A binder for this site on an EAL domain-containing protein from Ligilactobacillus faced a problem of mixed chemistry. Acidic, basic and nonpolar side chains lay close together, and while burying a nonpolar surface is generally favorable, stripping water from a charge carries a cost that new interactions must repay.

Target sequence: MYRYFIQPIFNKYKGSLVGYEMLIREYVNGHWRLPQCFSAIPKQVQSELLVTVAQKLSRKIGFVYFNLTWEQFLDNEFAQILIKTQKEISPVTLVIEIIEEPVQSNYSFEQIIQQFNFYRQHGALITLDDVGTGINTLENIQGFLPYIFGLKFPLQNFRAEGRQEQIITELATWKKIADTNNISLVVEGVENEADDQFLDNLEISYRQGYHYGKPRLFE

Starting binder, a nanobody (VHH): QVQLVESGGGLVQPGGSLRLSCAASGFTIEYLAMGWFRQDPGKEREFVAALSGYDGETAYADSVKGRFTISRDNAKNTLYLQMNNPKPEDTAVYYCARSKSIDYFIRRSFRNYWGQGTQVTVSS

Predicted structure:
């Protein structure tokens, strides 16, 4: 049996809950565990769970964030299911968060843009994960900026790589990119008060991390 | 260069104990999710235990809960799995893994890294 754990995303300056990231777990013998194989989870089961969460939370949040790989994002069967899901959960908006990974070489830029437009035409929005620390560099993603809703900037990746002294400069750069393109920027990995305070110096509105809440079972 | 090197595997009697180690280099384990997975030949990798970045909250597979303990030593940049009361069904190659968060281990992410594994054999 599958359920979502949810992790909150906050707007610091409004003091309000923006939405939740949906994090699927498996319930076995009275305990929650990570699924063994994410790709084996039926697409329809994920859709039904999204609807359940969004219907119960519709008066409290504007967005639910749902993770896809590039392969899943470009899968037309999954796209048809997810636009149906978006229709069922309105006015809650499904935000598809594309996990940082290489796009397979058999997909053209035109095919990718067509899929962005397909989701947008049906009310879903797209966010790219993990900018600044891997393959989601400006050079690699700049062609996508006119078509996306948001970006996620990962404090934890910089820390793990020993790049803490680069965070302020890199985050300021990505905030400027986001502002220039009218794109939402969520900073993730906000673990404590010190993180929260330094983000104030850069006027970061949307924040996610243990400081704001850990993933918890959605009841 | 990110590396995860498992050690401490071997033969153990049912009801005995064994401690696995995973030495990490090229990154600081404190800030990321760390975990142990295991695999039988011809099967998919199975989740065993994970430890969240920063605060170190733990998660366990039902099959090992109460018997296995995951921990880390941030000063040594090393992850551990203490295996108490192992059973024959715990026989597998054990892999140390790193991910952005516990929920990302099972996702196809560029940021996930895996060790080469260490064999644990629980005799009948």
């Amino acid at each position: 049996m599958y359920r979502y754990f949810i992790q909150p995303i906050f707007n610091k300056y409004k003091g309000s809950l923006v939405g939740y990231e949906m994090l699927i777990r498996e319930y076995v013998n009275g305990h929650w565990r990570l699924p063994q194989c994410f790709s084996a989870i039926p697409k329809q089961v994920q859709s039904e769970l999204l609807v359940t969460v969004a219907q119960k939370l519709s008066r409290k949040i504007g967005f639910v964030y749902f993770n896809l790989t590039w392969e899943q994002f470009l899968d037309n069967e999954f796209a048809q299911i997810l636009i149906k899901t978006q229709k069922e959960i309105s006015p809650v908006t499904l935000v598809i968060e594309i996990i940082e990974e290489p796009v397979q070489s058999n997909y053209s830029f035109e095919q990718i843009i067509q899929q962005f437009n397909f989701y947008r035409q049906h009310g879903a929005l797209i966010t790219l994960d993990d900018v600044g620390t891997g393959i989601n560099t400006l050079e690699n993603i700049q062609g996508f900026l006119p078509y996306i809703f948001g970006l996620k900037f990962p404090l934890q990746n910089f820390r793990a790589e020993g790049r803490q002294e680069q965070i302020i400069t890199e985050l300021a750069t990505w905030k400027k990119i986001a502002d220039t393109n009218n794109i939402s920027l969520v900073v993730e990995g906000v673990e404590n008060e010190a993180d929260d305070q330094f983000l104030d110096n850069l006027e970061i509105s949307y924040r996610q991390g243990y400081h704001y809440g850990k993933p918890r079972l959605f009841e | 260069q990110v590396q995860l090197v498992e050690s401490g595997g071997g033969l153990v009697q049912p009801g005995g104990s064994l401690r696995l180690s995973c030495a990490a280099s090229g990154f600081t384990i404190e800030y990321l999710a760390m975990g142990w997975f295991r695999q039988d030949p011809g099967k998919e990798r199975e989740f065993v235990a994970a430890l969240s970045g920063y605060d170190g909250e733990t998660a366990y597979a039902d099959s090992v809960k109460g018997r296995f303990t995951i921990s880390r030593d941030n000063a040594k940049n090393t992850l551990y799995l203490q295996m108490n009361n192992p059973k024959p069904e715990d026989t597998a190659v054990y892999y140390c893994a790193r991910s952005k968060s516990i929920d990302y281990f099972i996702r196809r992410s560029f940021r996930n890294y895996w060790g080469q594994g260490t064999q644990v054999t629980v005799s009948s």

All structures and outcomes here were computed, and no binding was measured. Numbering runs sequentially along each chain, not by an antibody scheme. Each mutant was made from the running best, initially the starting binder, and compared with it.

## Mutant 1: Y54N

Tyr54, in the binder's CDR2 loop, lay against target Glu191 and hydrogen-bonded to Asn192. With Y54N, predicted affinity worsened greatly, and the substitution was dropped. The mutant could not be placed reliably on the target. Asparagine can also form hydrogen bonds, so the ring's reach and surface were probably what it lacked.

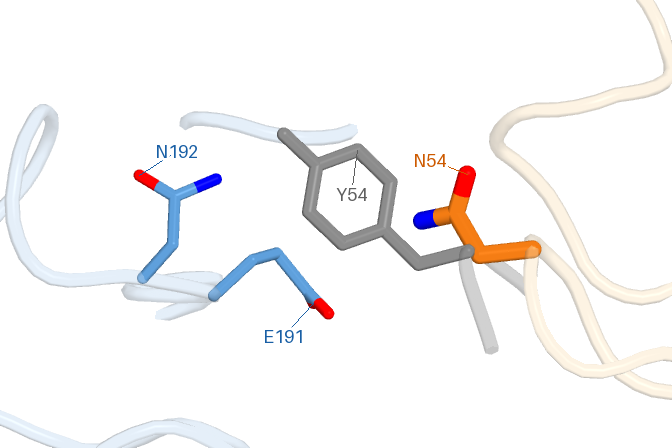
Y54N beside target Glu191 and Asn192, with the old side chain gray, the new one orange and target residues blue. Dashes in these pictures mark polar contacts in a single prediction; only those that persist from model to model count as bonds in the text.

## Mutant 2: K100R

Lys100 in CDR3 formed salt bridges with target Asp129, Asp130 and Glu188. When K100R was introduced, the computed verdict was severe impairment of binding, with no dependable pose. Since the charge was conserved, the likely difficulty was shape: a broad guanidinium group may not fit where a compact ammonium group sat among carboxylates. Lysine stayed.

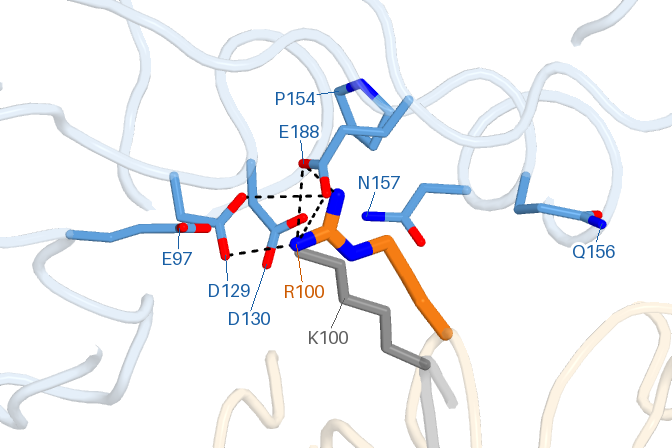
K100R among target residues including Asp129, Asp130 and Glu188.

## Mutant 3: S109L

Ser109 in CDR3 only grazed target Ile99 and Glu100. The predicted outcome of S109L was a large loss of affinity, and the mutant was set aside. Its placement was uncertain, and serine's faint contacts did not explain the loss. Leucine may have disturbed the loop in this sequence context.

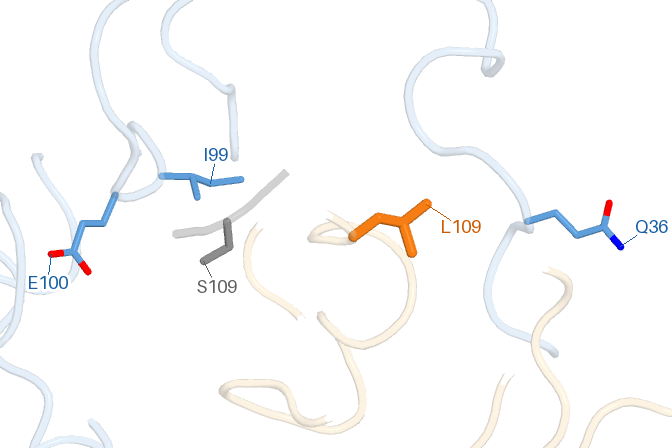
S109L laid onto the earlier design's pose, near target Gln36, Ile99 and Glu100.

## Mutant 4: A59W

Ala59 in CDR2 had no persistent contact with the target. Judged against the running best, the A59W mutant's modelled hold was firmer, and it became the new running best.

Trp59 rested against target Phe5, Arg25, Trp32, Arg33 and Leu34. An indole suits such a patch because its broad face can pack with aromatic, aliphatic and arginine side chains alike. The added burial apparently outweighed the loss of binder Glu57's salt bridge to target Lys214 and of binder Tyr104's hydrogen bonds to target Glu21 and Asn67.

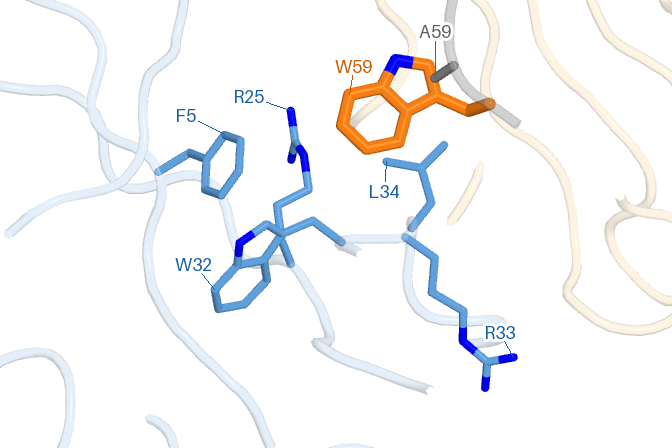
A59W with target Phe5, Arg25, Trp32, Arg33 and Leu34.

## Mutant 5: S101N and Y104R

In CDR3, Ser101 had no regular partner, while Tyr104 touched target Ile99 and hydrogen-bonded to Asp129. In terms of predicted binding, S101N with Y104R made the binder superior to the running best, and both were carried forward.

Arg104 formed salt bridges with target Glu21, Glu97 and Asp129, hydrogen-bonded to Asn67 and still lay against Ile99. Binder Asn101 merely brushed target Gln156. A cation among carboxylates was the more plausible source of the gain, although neither substitution was tested alone.

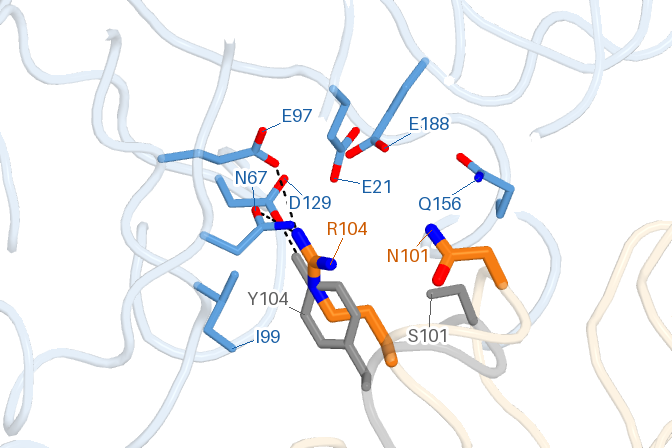
Y104R and S101N with target residues including Glu21, Asn67, Glu97, Asp129 and Gln156.

## Mutant 6: W59A and I106A

Binder Trp59 covered target Arg25, Trp32, Arg33 and Leu34, and Ile106 in CDR3 met target Leu34 and Phe38. Together, W59A and I106A greatly weakened predicted binding, so the pair was discarded. No reliable complex emerged. Both substitutions removed nonpolar bulk from adjoining parts of the interface, which probably caused the loss, but their shares could not be separated.

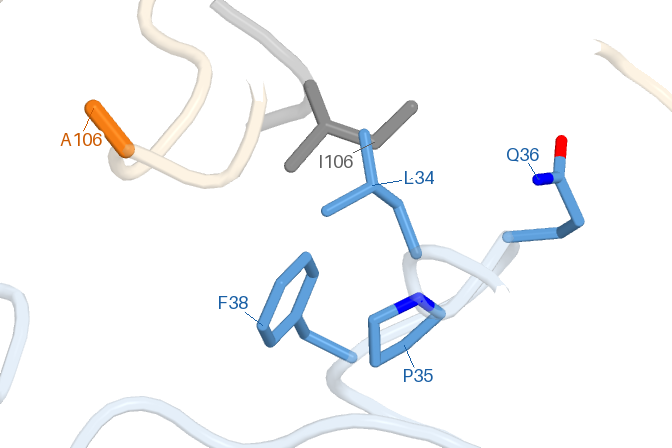
I106A laid onto the earlier design's pose, near target Leu34, Pro35, Gln36 and Phe38.

## Mutant 7: K100F

Binder Lys100 still paired with target Asp129, Asp130 and Glu188, and now also lay along Gln156 and Asn157. With K100F, computed affinity worsened sharply, and lysine was retained. The mutant had no trustworthy pose. A phenyl ring presumably could not compensate the carboxylates for the water they lose on binding.

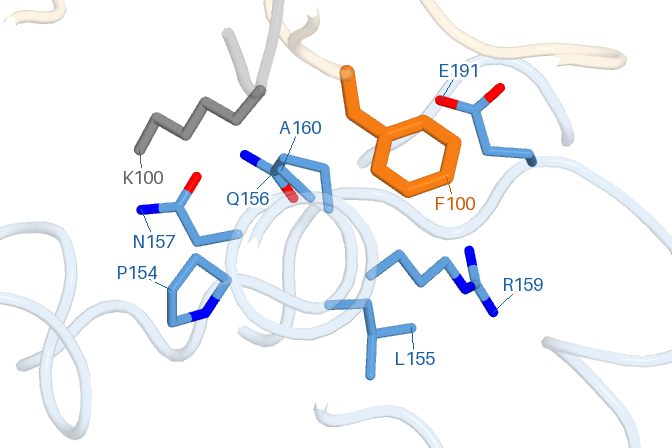
K100F with target residues including Gln156, Asn157, Arg159 and Ala160.

## Mutant 8: R107S

Arg107 in CDR3 leaned on target Phe38 and Ile99. Once R107S was introduced, the predicted verdict was strong impairment, and the running best stood. Ser107 scarcely reached target Ile99 and Glu101, and distant contacts, including that of binder Leu32 with target Gln156, disappeared. Arginine seemed to serve here as a long packing surface, a role easily overlooked in a charged residue.

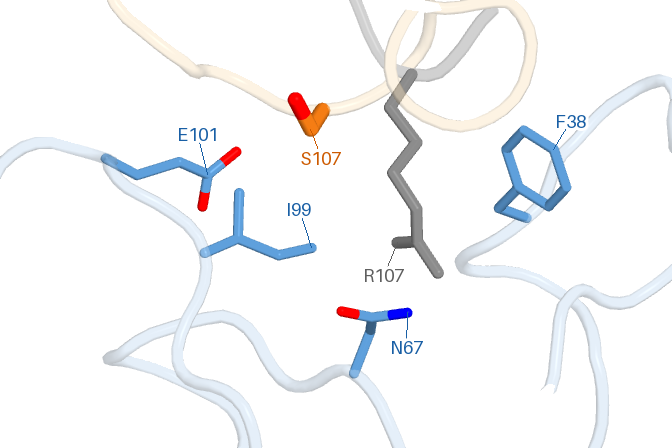
R107S near target Phe38, Asn67, Ile99 and Glu101.

## Mutant 9: G26E and L32Y

In CDR1, Gly26 skimmed target Gly162, and Leu32 sat against target Gln156 and Ala160. For G26E with L32Y, the predicted outcome was a large loss of affinity, and neither was kept.

Glu26 found no lasting partner. Tyr32 touched target Ala160 and hydrogen-bonded to its backbone, but the binder shifted, and its Val2, Phe27 and Tyr31 lost contacts with target Glu161, Ala160 and Arg159, respectively. Either the larger ring or the new charge could have displaced it.

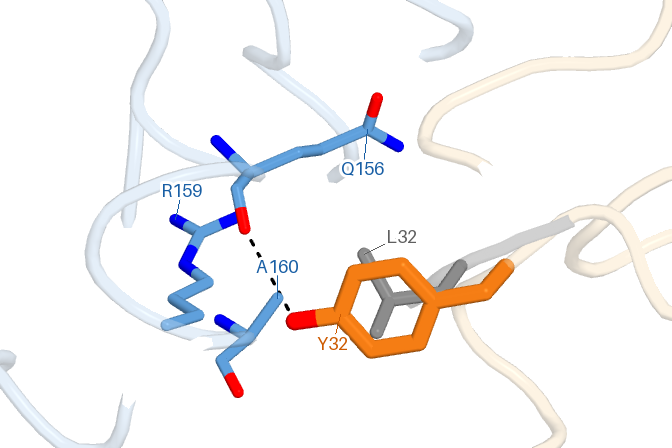
L32Y beside target Gln156, Arg159 and Ala160.

## Mutant 10: G53V and R111Y

Gly53 in CDR2 lightly touched target Tyr210. Arg111 in CDR3 formed salt bridges with target Glu100 and Glu161 and lay against Gly134. Relative to the running best, the modelled hold of the G53V and R111Y mutant was far looser, and it was rejected. Its position on the target was unresolved. Lost charge pairing was a plausible cause, though crowding by the branched valine could also have contributed.

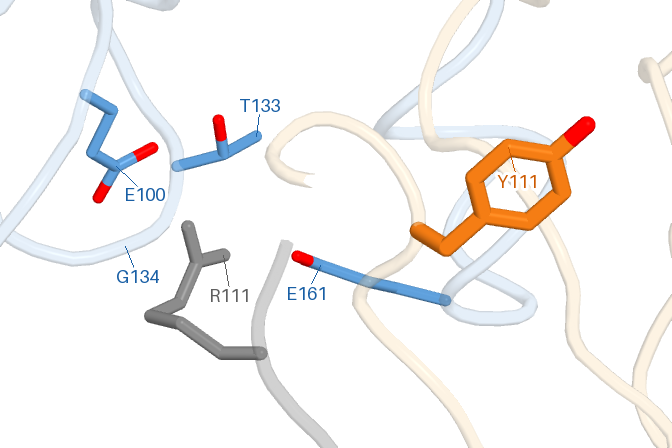
R111Y laid onto the earlier design's pose, with target Glu100, Thr133, Gly134 and Glu161.

## Mutant 11: E57Y

Glu57 in CDR2 no longer had a stable target contact. In predicted binding, E57Y made the binder far inferior to the running best, so glutamate remained. Tyr57 had no stable contact either, and binder Asp55 gained packing against target Lys214. The contacts did not explain this result.

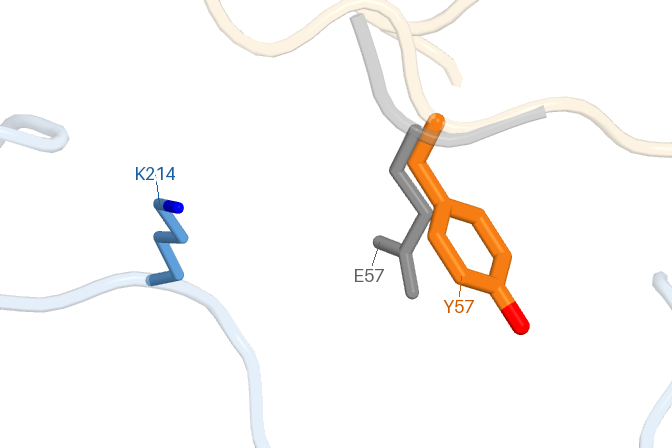
E57Y near target Lys214.

## Mutant 12: G53P, I106A and S109L

Binder Gly53 grazed target Tyr210, binder Ile106 rested on target Leu34 and Phe38, and binder Ser109 skirted target Ile99, Glu100 and Glu101. Together, G53P, I106A and S109L strengthened predicted binding, giving a new running best.

Pro53 packed against target Tyr210, whereas Ala106 only brushed target Pro35 and Phe38, and Leu109 hardly met target Pro102. Elsewhere, binder Tyr31 gained a backbone hydrogen bond to target Gln156. Proline packs well on aromatic rings and restricts a loop, which may have helped, but no mutant isolated it. S109L had fared badly alone, as had I106A alongside W59A, so a substitution's earlier showing did not settle its fate in another combination.

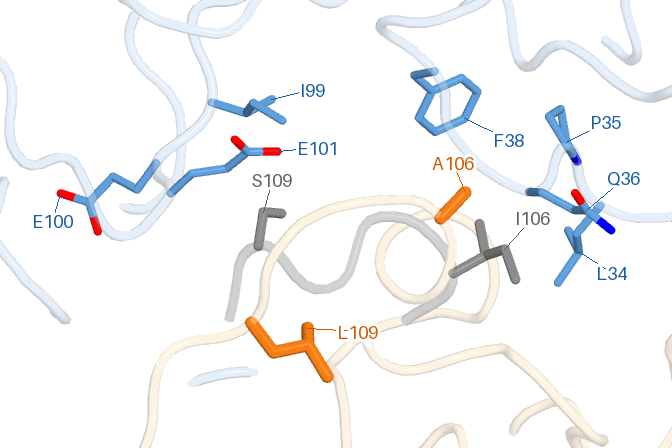
I106A and S109L with target residues including Leu34, Pro35, Phe38, Ile99 and Glu100.

## Mutant 13: F110N

Phe110 in CDR3 lay across target Glu100, Glu101 and Pro102. With F110N, predicted affinity worsened, and phenylalanine was kept. Asn110 retained only the contact with target Pro102, and binder Tyr31 lost its hydrogen bond to target Gln156. The small amide probably covered too little of this loop, whose glutamates offer methylene groups for packing as well as charge.

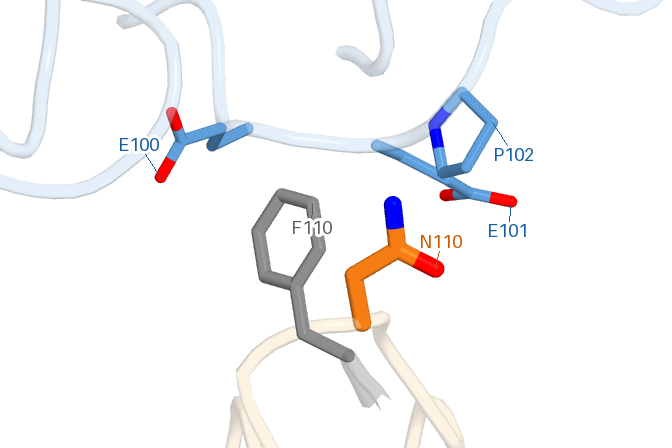
F110N against target Glu100, Glu101 and Pro102.

## Mutant 14: I102Y, R104A and F110Y

In CDR3, Ile102 touched target Leu34, Arg104 lay on target Ile99 and now paired with Asp130, and Phe110 covered target Glu100 through Pro102. When I102Y, R104A and F110Y were introduced, the computed verdict was severe impairment, and none was adopted. No pose could be assigned with confidence. Removing a cation from the acidic region was a likely cost, but either tyrosine might also have fitted poorly.

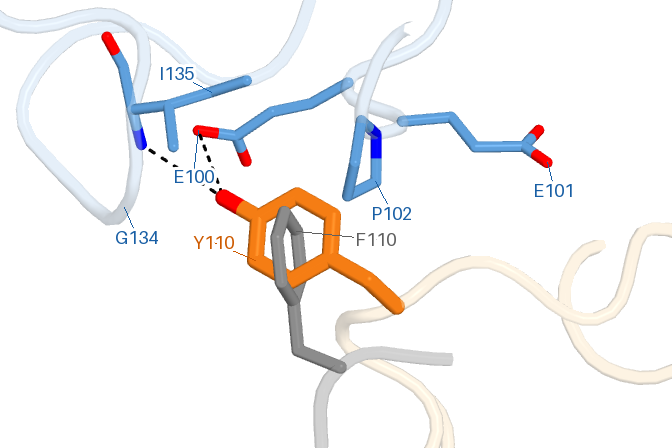
F110Y with target Glu100, Glu101, Pro102, Gly134 and Ile135.

## Mutant 15: W59Y

Binder Trp59 still spanned target Arg25, Trp32, Arg33 and Leu34. The predicted outcome of W59Y was a loss of affinity, so tryptophan stayed. Tyr59 made only glancing contact with target Leu34, and the binder's framework residue Phe47 lost its packing on that leucine. Aromatic character alone seemed insufficient, and the patch apparently needed the indole's larger area.

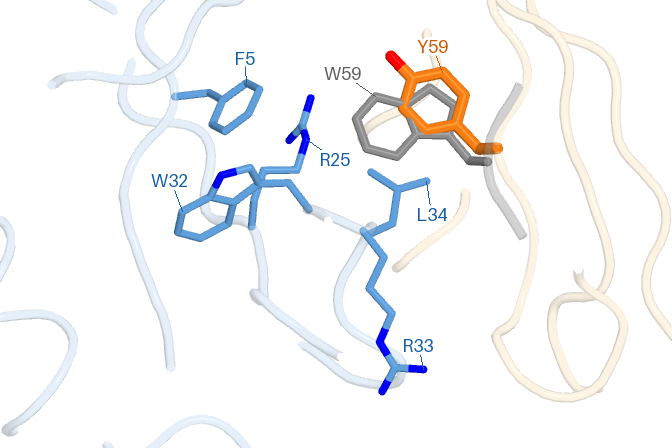
W59Y with target Phe5, Arg25, Trp32, Arg33 and Leu34.

## Mutant 16: W59E and K100E

Binder Trp59 occupied the patch around target Trp32, and binder Lys100 bridged target Asp129, Asp130 and Glu188. W59E with K100E drastically weakened modelled binding, and both were dropped. The mutant found no convincing placement. Charge reversal at binder position 100 would be expected to repel the acidic cluster, while glutamate at 59 gave up the indole's surface. Either might have dominated.

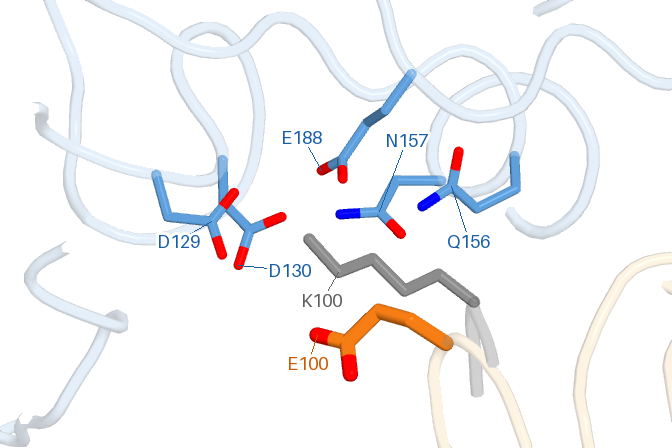
K100E among target Asp129, Asp130, Gln156, Asn157 and Glu188.

## Mutant 17: F27L, A106E and F110M

Phe27 in CDR1 brushed target Arg159 and Ala160. In CDR3, Ala106 grazed target Pro35 and Phe38, and Phe110 lay over target Glu100 through Pro102. Judged against the running best, the predicted hold with F27L, A106E and F110M was much looser, and the mutant was discarded.

Leu27 faintly touched target Ala160, Glu106 lay against target Phe38, and Met110 met target Pro102 and Ile135. Binder Tyr31 and Leu32 lost contacts with target Gln156. A carboxylate beside a nonpolar ring and the loss of the aromatic face at 110 were both plausible costs, but neither was isolated.

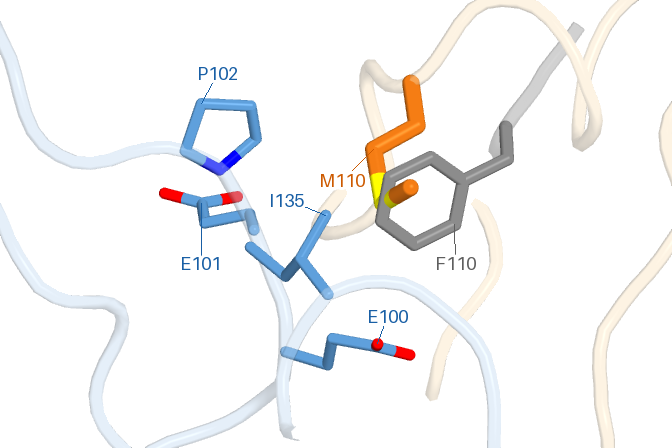
F110M near target Glu100, Glu101, Pro102 and Ile135.

## What the predictions favored

The overall best was mutant 12, which carried G53P, A59W, S101N, Y104R, I106A and S109L. It was predicted to bind far better than the starting nanobody, with a confidently modelled interface.

Final sequence: QVQLVESGGGLVQPGGSLRLSCAASGFTIEYLAMGWFRQDPGKEREFVAALSPYDGETWYADSVKGRFTISRDNAKNTLYLQMNNPKPEDTAVYYCARSKNIDRFARRLFRNYWGQGTQVTVSS

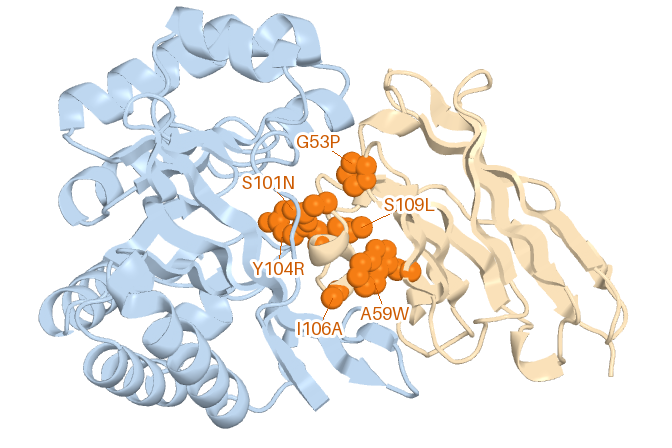
The final complex, with the target pale blue, the binder pale orange and side chains that differ from the start as orange spheres.

The predictions favored cations directed into the target's acidic region. Binder position 100 called for lysine against target Asp129, Asp130 and Glu188, and even arginine was no substitute. Arginine appeared to suit binder positions 104 and 111, although that evidence came from combined substitutions.

Around these charges, the predictions favored large packing surfaces on the binder: tryptophan at 59 over target Arg25, Trp32, Arg33 and Leu34, tyrosine at 54 against target Glu191, arginine at 107 along target Phe38 and Ile99, and phenylalanine at 110 across target Glu100 through Pro102. Binder Pro53, on target Tyr210, was supported only in company with Ala106 and Leu109.

The changes to avoid in the binder, by these predictions, were replacing Lys100, shrinking the side chains at 54, 59, 107 or 110, and altering CDR1 so that it lost contacts around target Ala160. Nor were sparse contacts a sign that a position was free to change, since E57Y and S109L, each made alone, carried large computed penalties.